The target is ribosome-binding factor A from a Parcubacteria group bacterium, a protein that helps the small ribosomal subunit mature. The site spans one face of a helix and the neighboring strands. The binder is a nanobody, and both chains are numbered sequentially rather than by an antibody scheme.

Target sequence: MHYRKEKLESLIGQLLSKEIVRTIETPDALITIINVSLDDKLETAKVYVEIFPDSRGKEVKKELKEKARALRHFLVKKINIRKVPDIVFK

Starting nanobody: QVQLQESGGGLVQPGGSLRLSCAASGSTIEGYSVGWYRQAPGKQREPVAISTIFMPPQYAEPVKGRFTISRDNAQNKVYLQMNSLKPEDTAVYYCWLFLRKTPESSWGQGTQVTVSS

Co-folded model of the target and the binder:
């Protein structure tokens, strides 16, 4: 069981970027993860997103928040660690 | 304190080109999200191009194929190459850096780009 905060942040960002493209159906909108920030206890990952176009931002962010549990489950399957952080979109 | 300073804006005819530069101080840009936003008169600031470590650069649809973001980590600079400029590209262009430690956005002062005959 190995993790460093920065390495886990990077891995979460890479995995979520790919999974969001595959599973979130938002035609005419692009979702870009700009940062992942873990708390010191590695229990919560804040996932900062930018959405193109800006006019779609609130709608798309709501969908991301509704999918957060499913996206965390995806991370549980992909990251072999004892405790995968909860995902909070910002 | 992070400071971002843009340069390279100006007046250009439709079809012309400009290259915007952004010099960063107070923080490295390496390993962080950087980008360019723009704000036309009476409109909200909108993203134009974003460079992260997670994906290839992302572009707003109206600029795809015409604009290219790049960075020079050694000089701590971000660039936006703007080709085939159109009047609708007229805006103040802002350099942007996401500060991981705070976390929060940091913004430059902006550089005016005007595309007009």
């Amino acid at each position: 069981m190995h993790y460093r905060k920065e390495k886990l942040e990077s891995l979460i960002g890479q995995l979520l970027s790919k999974e969001i493209v595959r599973t979130i159906e938002t035609p005419d909108a692009l979702i870009t993860i700009i940062n992942v920030s873990l708390d010191d206890k590695l229990e919560t990952a804040k996932v900062y997103v930018e959405i193109f176009p800006d006019s779609r931002g609130k709608e798309v962010k709501k969908e991301l928040k509704e999918k957060a549990r499913a996206l965390r489950h995806f991370l549980v399957k992909k990251i072999n660690i004892r405790k995968v952080p909860d995902i909070v979109f910002k | 304190q992070v400071q971002l300073q843009e340069s390279g804006g100006g007046l250009v005819q439709p079809g012309g080109s400009l290259r915007l530069s952004c010099a960063a101080s107070g923080s490295t840009i390496e390993g962080y999200s950087v980008g360019w936003y723009r704000q036309a008169p009476g409109k909200q600031r909108e993203p134009v191009a974003i460079s992260t470590i997670f994906m290839p650069p992302q572009y707003a649809e109206p600029v795809k194929g015409r604009f290219t973001i790049s960075r020079d980590n050694a000089q701590n600079k971000v660039y936006l190459q703007m080709n085939s400029l159109k009047p609708e590209d007229t805006a103040v262009y802002y350099c942007w850096l996401f500060l991981r430690k705070t976390p929060e956005s940091s913004w430059g002062q902006g550089t005016q780009v005007t595309v007009s005959s």

Nothing here has been made or assayed: all structures and binding effects are computed. Each design mutates the running best, initially the starting nanobody, and is compared with it.

## Design 1

With Y59F/F98Y/R100F, affinity for the target will probably drop steeply. In CDR3, F98 originally rests on target I34, N35 and Y48, and R100 forms a salt bridge with target E9. Y59 in CDR2 only grazes the target. The variant has no reliable pose, but phenylalanine cannot pair with an acid, so the missing charge is one suspect.

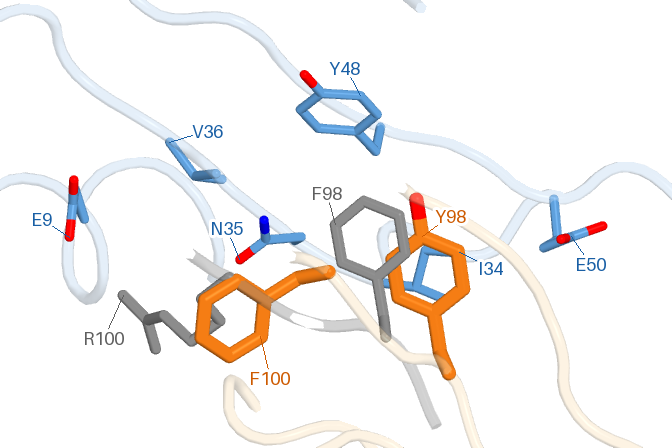
F98Y and R100F near target E9, I34 and Y48, with old side chains gray, new ones orange and target residues blue. Each close-up shows one of several predicted models, with close polar atoms joined by dashes; the discussion ignores those that don't recur across predictions.

## Design 2

Q58N/F98L is expected to lower affinity sharply. Both mutations shorten a contacting side chain: Q58 in CDR2 lies against target T32, and F98 covers target I34, N35 and Y48. The model cannot place the variant with confidence, leaving the cause open.

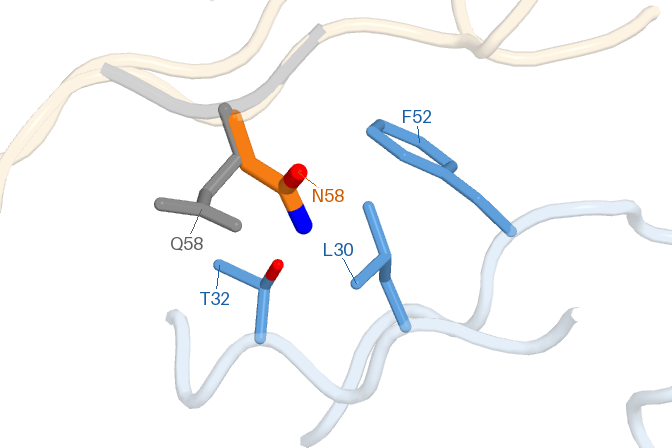
Q58N, laid onto the earlier pose, beside target L30, T32 and F52.

## Design 3

All told, the Q58Y/R100T variant is predicted to bind far more weakly. A bulky ring replaces the glutamine at target T32, and a short, neutral threonine replaces the arginine at target E9. Crowding or lost charge could be responsible, though no dependable pose shows which.

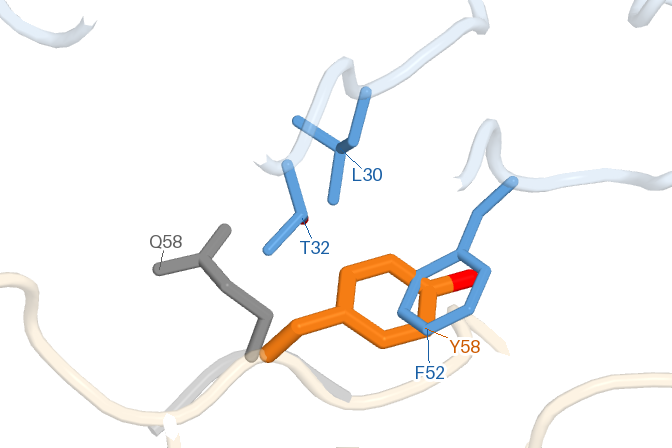
Q58Y, superimposed on the earlier pose, near target L30, T32 and F52.

## Design 4

The F54I/Q58N/Y59W variant shows much weaker predicted binding than the running best. F54 in CDR2 nestles between the target's helix (S10, G13, Q14) and strand (I33, N35). Glycine leaves room for a flat ring, which branched isoleucine may fill poorly. However, the pose is uncertain and two other CDR2 residues also change.

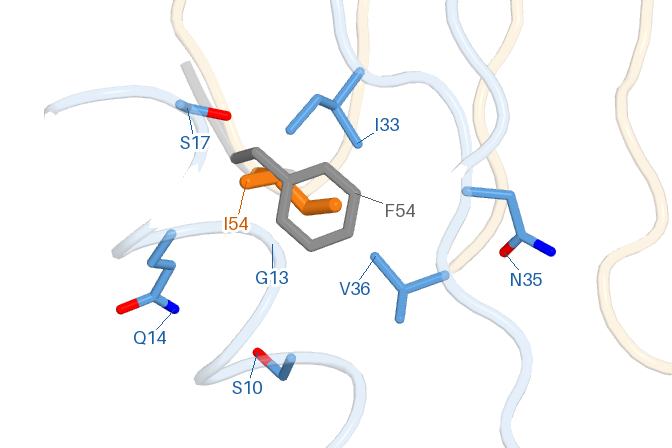
F54I, placed on the earlier pose, among target S10, G13, Q14 and I33.

## Design 5

The S33D/R100S variant's engagement with the target likely fades badly, and no clear pose emerges. S33 in CDR1 originally hydrogen-bonds to the backbone of target I34, a close approach that may not accommodate a carboxylate. Serine at 100 also gives up the salt bridge to target E9.

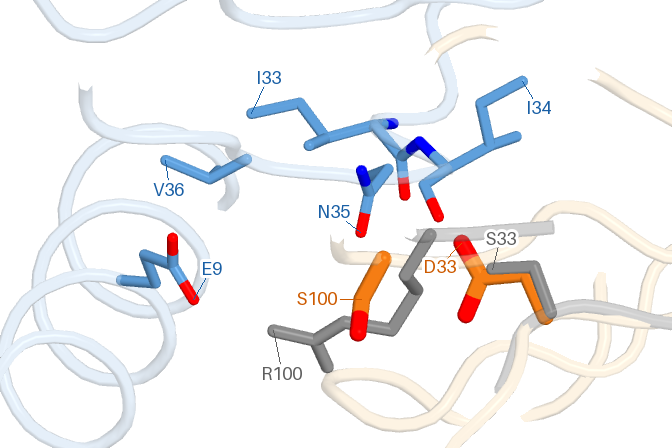
S33D and R100S, laid onto the earlier pose, near target I34 and E9.

## Design 6

In the event of Y59P/F98E, affinity will probably fall a long way. Glutamate brings charge where F98 meets hydrophobic target I34 and Y48, while proline may distort the backbone at 59. Both explanations are inferences, since the complex is not confidently modelled.

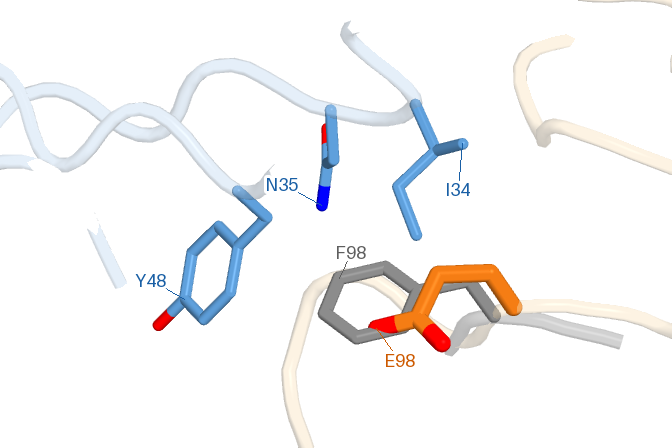
F98E beside target I34, N35 and Y48.

## Design 7

Q58N/L99V/P103N is expected to raise affinity, and becomes the running best. Where Q58 simply leaned on target T32, N58 hydrogen-bonds to it and touches target F52. In CDR3, N103 keeps the proline's contact with target Y48 and adds a hydrogen bond to target N35. Position 99 makes no lasting contact either way, and binder I50 leaves target I34.

Small amides seem well matched to these polar strand residues. Yet Q58N also appears in designs 2 and 4, so it is not sufficient in every combination.

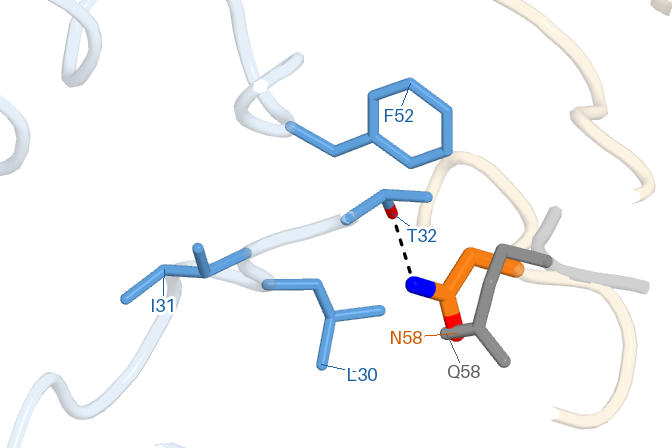
Q58N beside target L30, T32 and F52.

## Design 8

Overall, the R100Y/N103H variant is predicted to bind more weakly. In the running best's model, R100 lies against target N35. Tyrosine preserves that contact and hydrogen-bonds to target E9. H103 stays on target Y48 but loses the hydrogen bond to N35, which, along with the lost positive charge, may outweigh the gain.

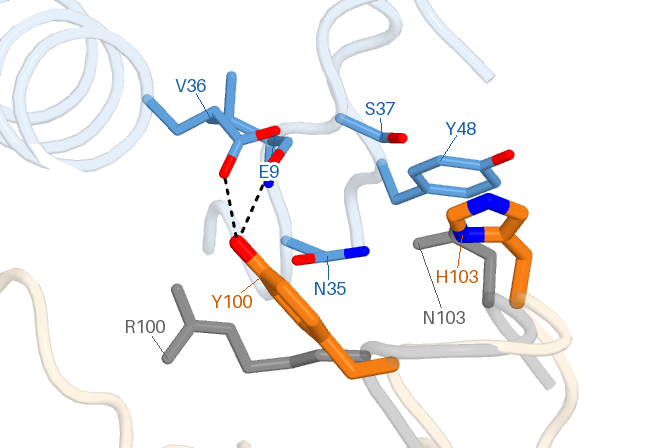
R100Y and N103H around target E9, N35 and Y48.

## Design 9

The S33R/F54T variant is expected to show far weaker binding than the running best. A long arginine replaces the serine bonded to the backbone of target I34, and threonine replaces the ring between helix and strand. One may crowd the interface while the other leaves a gap, but the pose is too uncertain to tell.

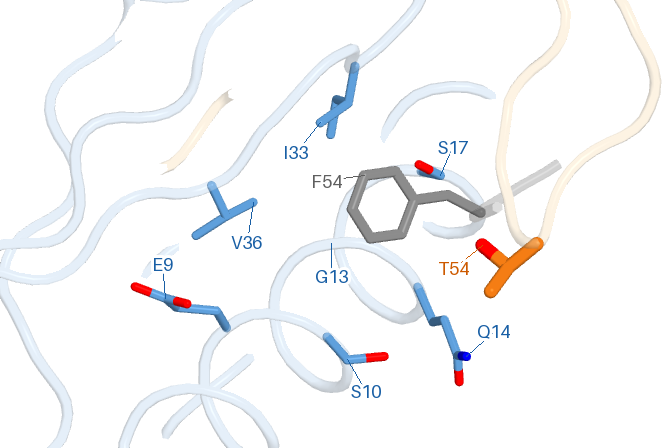
F54T, superimposed on the earlier pose, near target S10, G13 and I33.

## Design 10

With M55S/K101S, engagement with the target likely strengthens, and both mutations are carried forward. M55 in CDR2 lies against target S17 and K18, whereas serine merely brushes S17. Neither residue at 101 holds a steady contact. The contacts do not explain the gain, although a small polar residue may suit this polar stretch of helix.

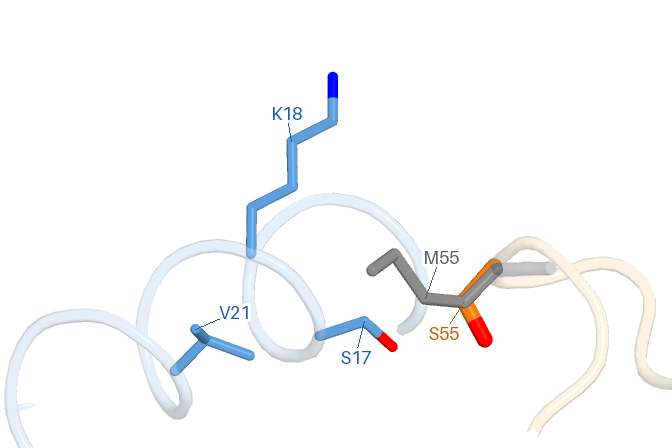
M55S near target S17, K18 and V21.

## Design 11

After F54S/N58I/N103G, affinity will probably decrease greatly, and the variant has no settled pose. Serine cannot cover the surface that F54 spans, from target S10 and G13 to I33 through V36. Isoleucine and glycine also lack the amides that bond to target T32 and N35, so all three mutations could contribute.

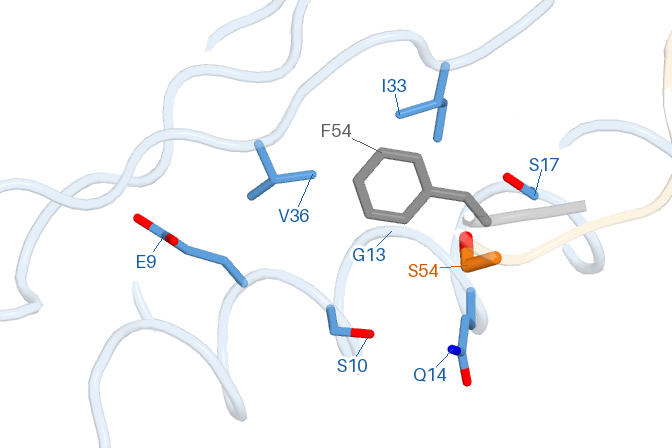
F54S, placed on the earlier pose, among target S10, G13, I33 and V36.

## Design 12

T52I/F54L is expected to weaken binding severely. Binder T52 only skims target T32, I33 and I34, and isoleucine adds bulk there. Leucine keeps position 54 hydrophobic without a ring. No trustworthy pose results, as with every other replacement of F54, which suggests that shape matters alongside hydrophobicity.

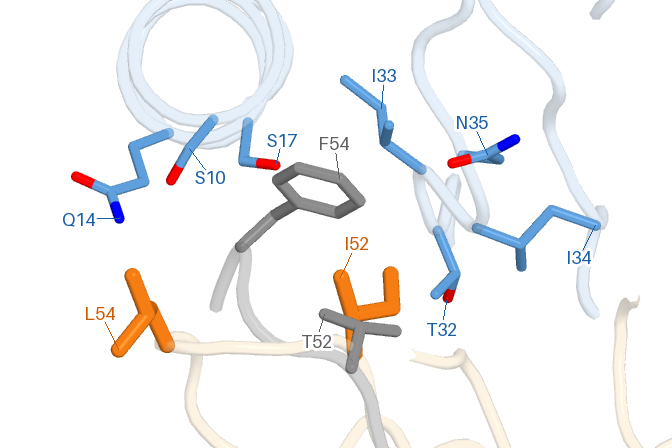
T52I and F54L, laid onto the earlier pose, near target S10, T32 and I34.

## Design 13

On balance, the I50P/Y59F variant is predicted to bind much more weakly. Binder I50, at the start of CDR2, packs against target T32, E50 and F52, while proline hardly reaches T32. F59 loses the tyrosine's faint contacts. Binder P47 gains target L30, but N58 loses its hydrogen bond and S33 its packing on target I34. Proline may be disturbing the strand that supports CDR2.

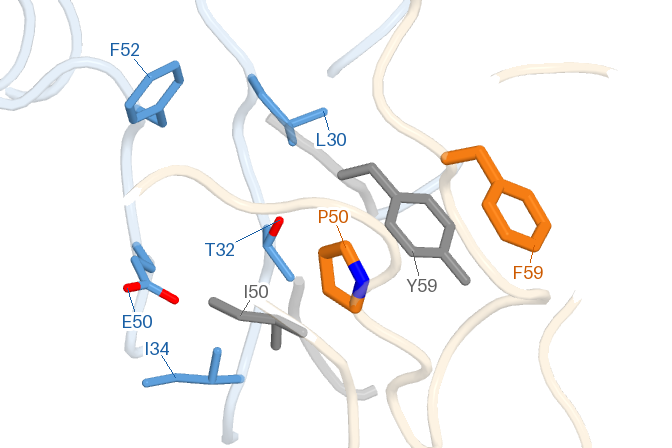
I50P and Y59F near target L30, T32, E50 and F52.

## Design 14

The N58L/F98L variant is predicted to bind less well than the running best. L58 touches target T32 without hydrogen-bonding and lets go of target L30 and F52. L98 keeps target I34 and N35 but not Y48. Elsewhere, binder I53 gains a backbone hydrogen bond with target Q14, and R100 bonds to target S10 and N35. These gains apparently fall short of the losses.

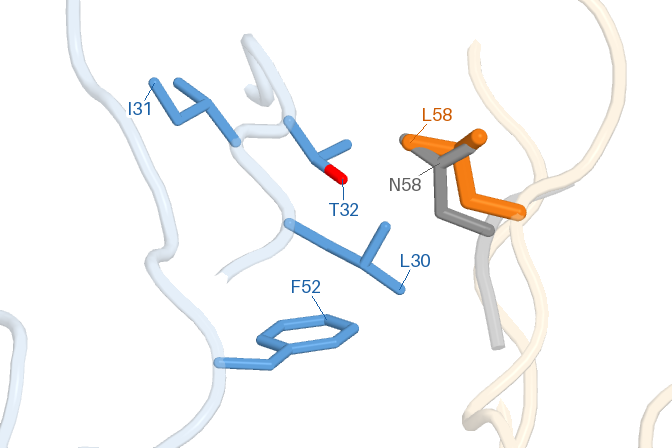
N58L beside target L30, T32 and F52.

## Design 15

The I50V/N103D variant's hold on the target likely loosens. Valine keeps target F52 but no longer reaches target T32 or E50. D103 retains the asparagine's contacts and adds hydrogen bonds to target S37 and Y48, while binder T52 settles onto target I34. Extra hydrogen bonds need not repay lost packing or the cost of stripping water from a charge.

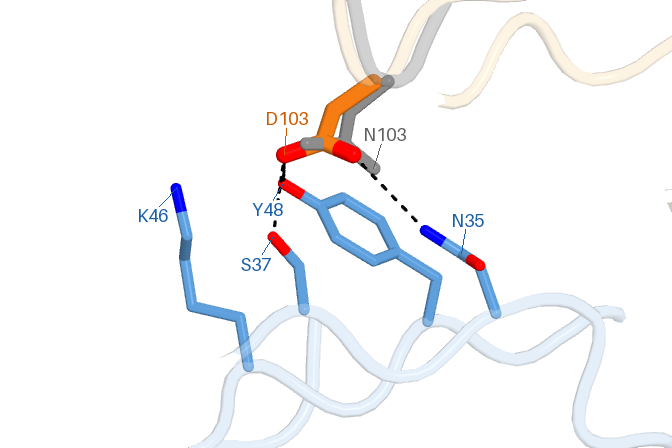
N103D among target N35, S37, K46 and Y48.

## Design 16

Given R100Y/N103F, affinity will probably decline steeply. R100 pairs with target E9 in the running best, whereas Y100 only grazes target N35. F103 lies on target S37 and Y48 but cannot hydrogen-bond to N35. Aromatic bulk seems a poor substitute for these polar links.

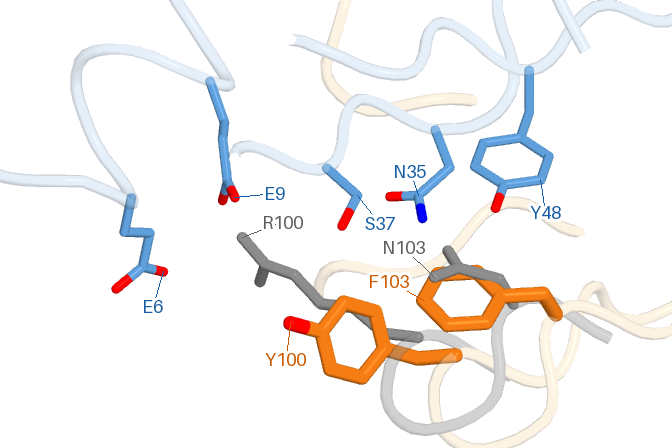
R100Y and N103F around target E9, N35, S37 and Y48.

## Design 17

N58M/N103V is expected to reduce affinity. M58 still contacts target L30 and T32, though not F52, and V103 still contacts target Y48. The hydrogen bonds to target T32 and N35 both disappear, suggesting that the asparagines supply something hydrophobic packing does not.

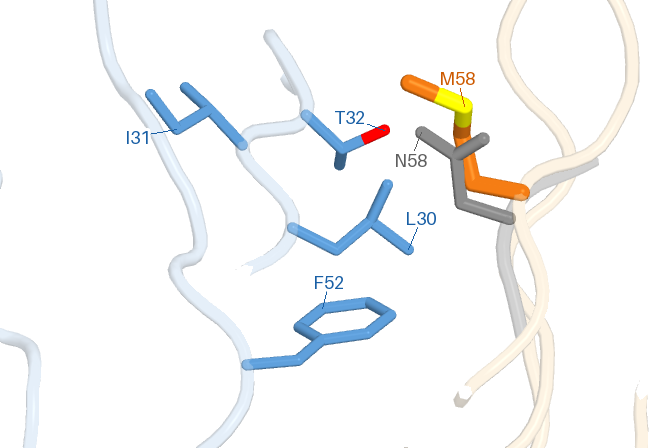
N58M beside target L30, T32 and F52.

## Design 18

All told, the Y32Q/F98L variant is predicted to bind more strongly, and it becomes the running best. Binder position 32 in CDR1 has no stable contact before or after. L98 gives up target Y48 while keeping I34 and N35. Binder I53 now packs against target S10, and backbone hydrogen bonds link I53 to target Q14 and R100 to target N35, although S33 packs less on target I34.

Those backbone bonds also appear in design 14, so the smaller leucine may let the loops settle closer, this time with N58 intact. Design 2 also pairs L98 with N58 and fares badly, so any benefit seems to depend on the other mutations present.

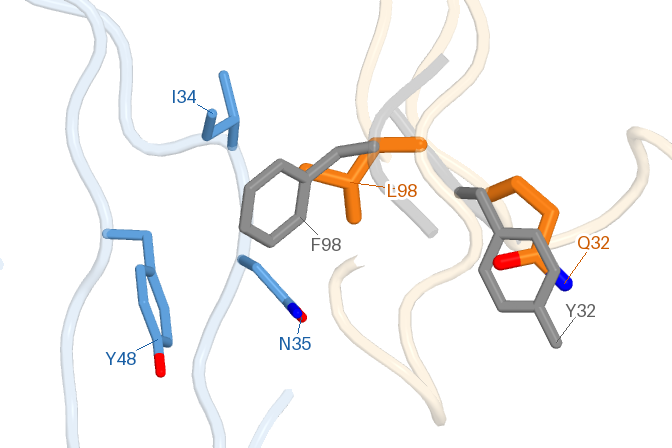
Y32Q and F98L, with target I34, N35 and Y48.

## What the target wants

The best design overall is design 18, which carries Y32Q/M55S/Q58N/F98L/L99V/K101S/P103N. It has a confidently modelled interface and is predicted to bind far more strongly than the starting nanobody.

Final nanobody: QVQLQESGGGLVQPGGSLRLSCAASGSTIEGQSVGWYRQAPGKQREPVAISTIFSPPNYAEPVKGRFTISRDNAQNKVYLQMNSLKPEDTAVYYCWLLVRSTNESSWGQGTQVTVSS

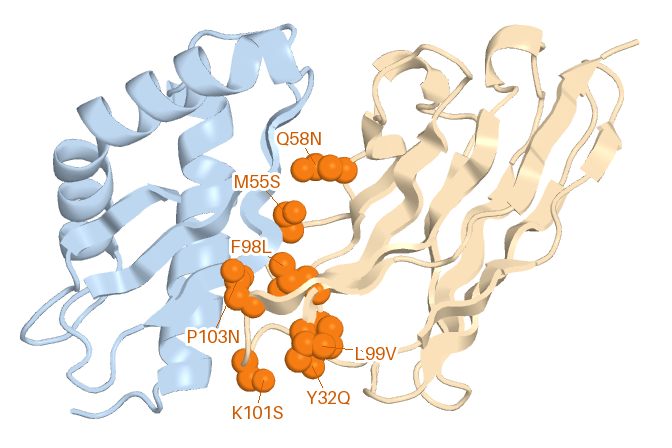
The final complex, with the target pale blue, the binder pale orange and side chains that differ from the start as orange spheres.

The predictions favor a hydrophobic core: binder F54 between the target's helix and strand, W96 and L98 on target I34, and I50 against target T32 and E50. Around it they favor well-placed polar groups: small S33 at the backbone of target I34, N58 at target T32, N103 at target N35, and positively charged R100 at target E9. Framework Y37, never mutated here, hydrogen-bonds to target E50.

They disfavor losing the ring at 54 or the arginine at 100, shortening I50, placing charge at 33 or 98, and trading either asparagine for a hydrophobic residue. Because every design combines mutations, these preferences are inferred from combinations, and no single mutation is shown to be responsible.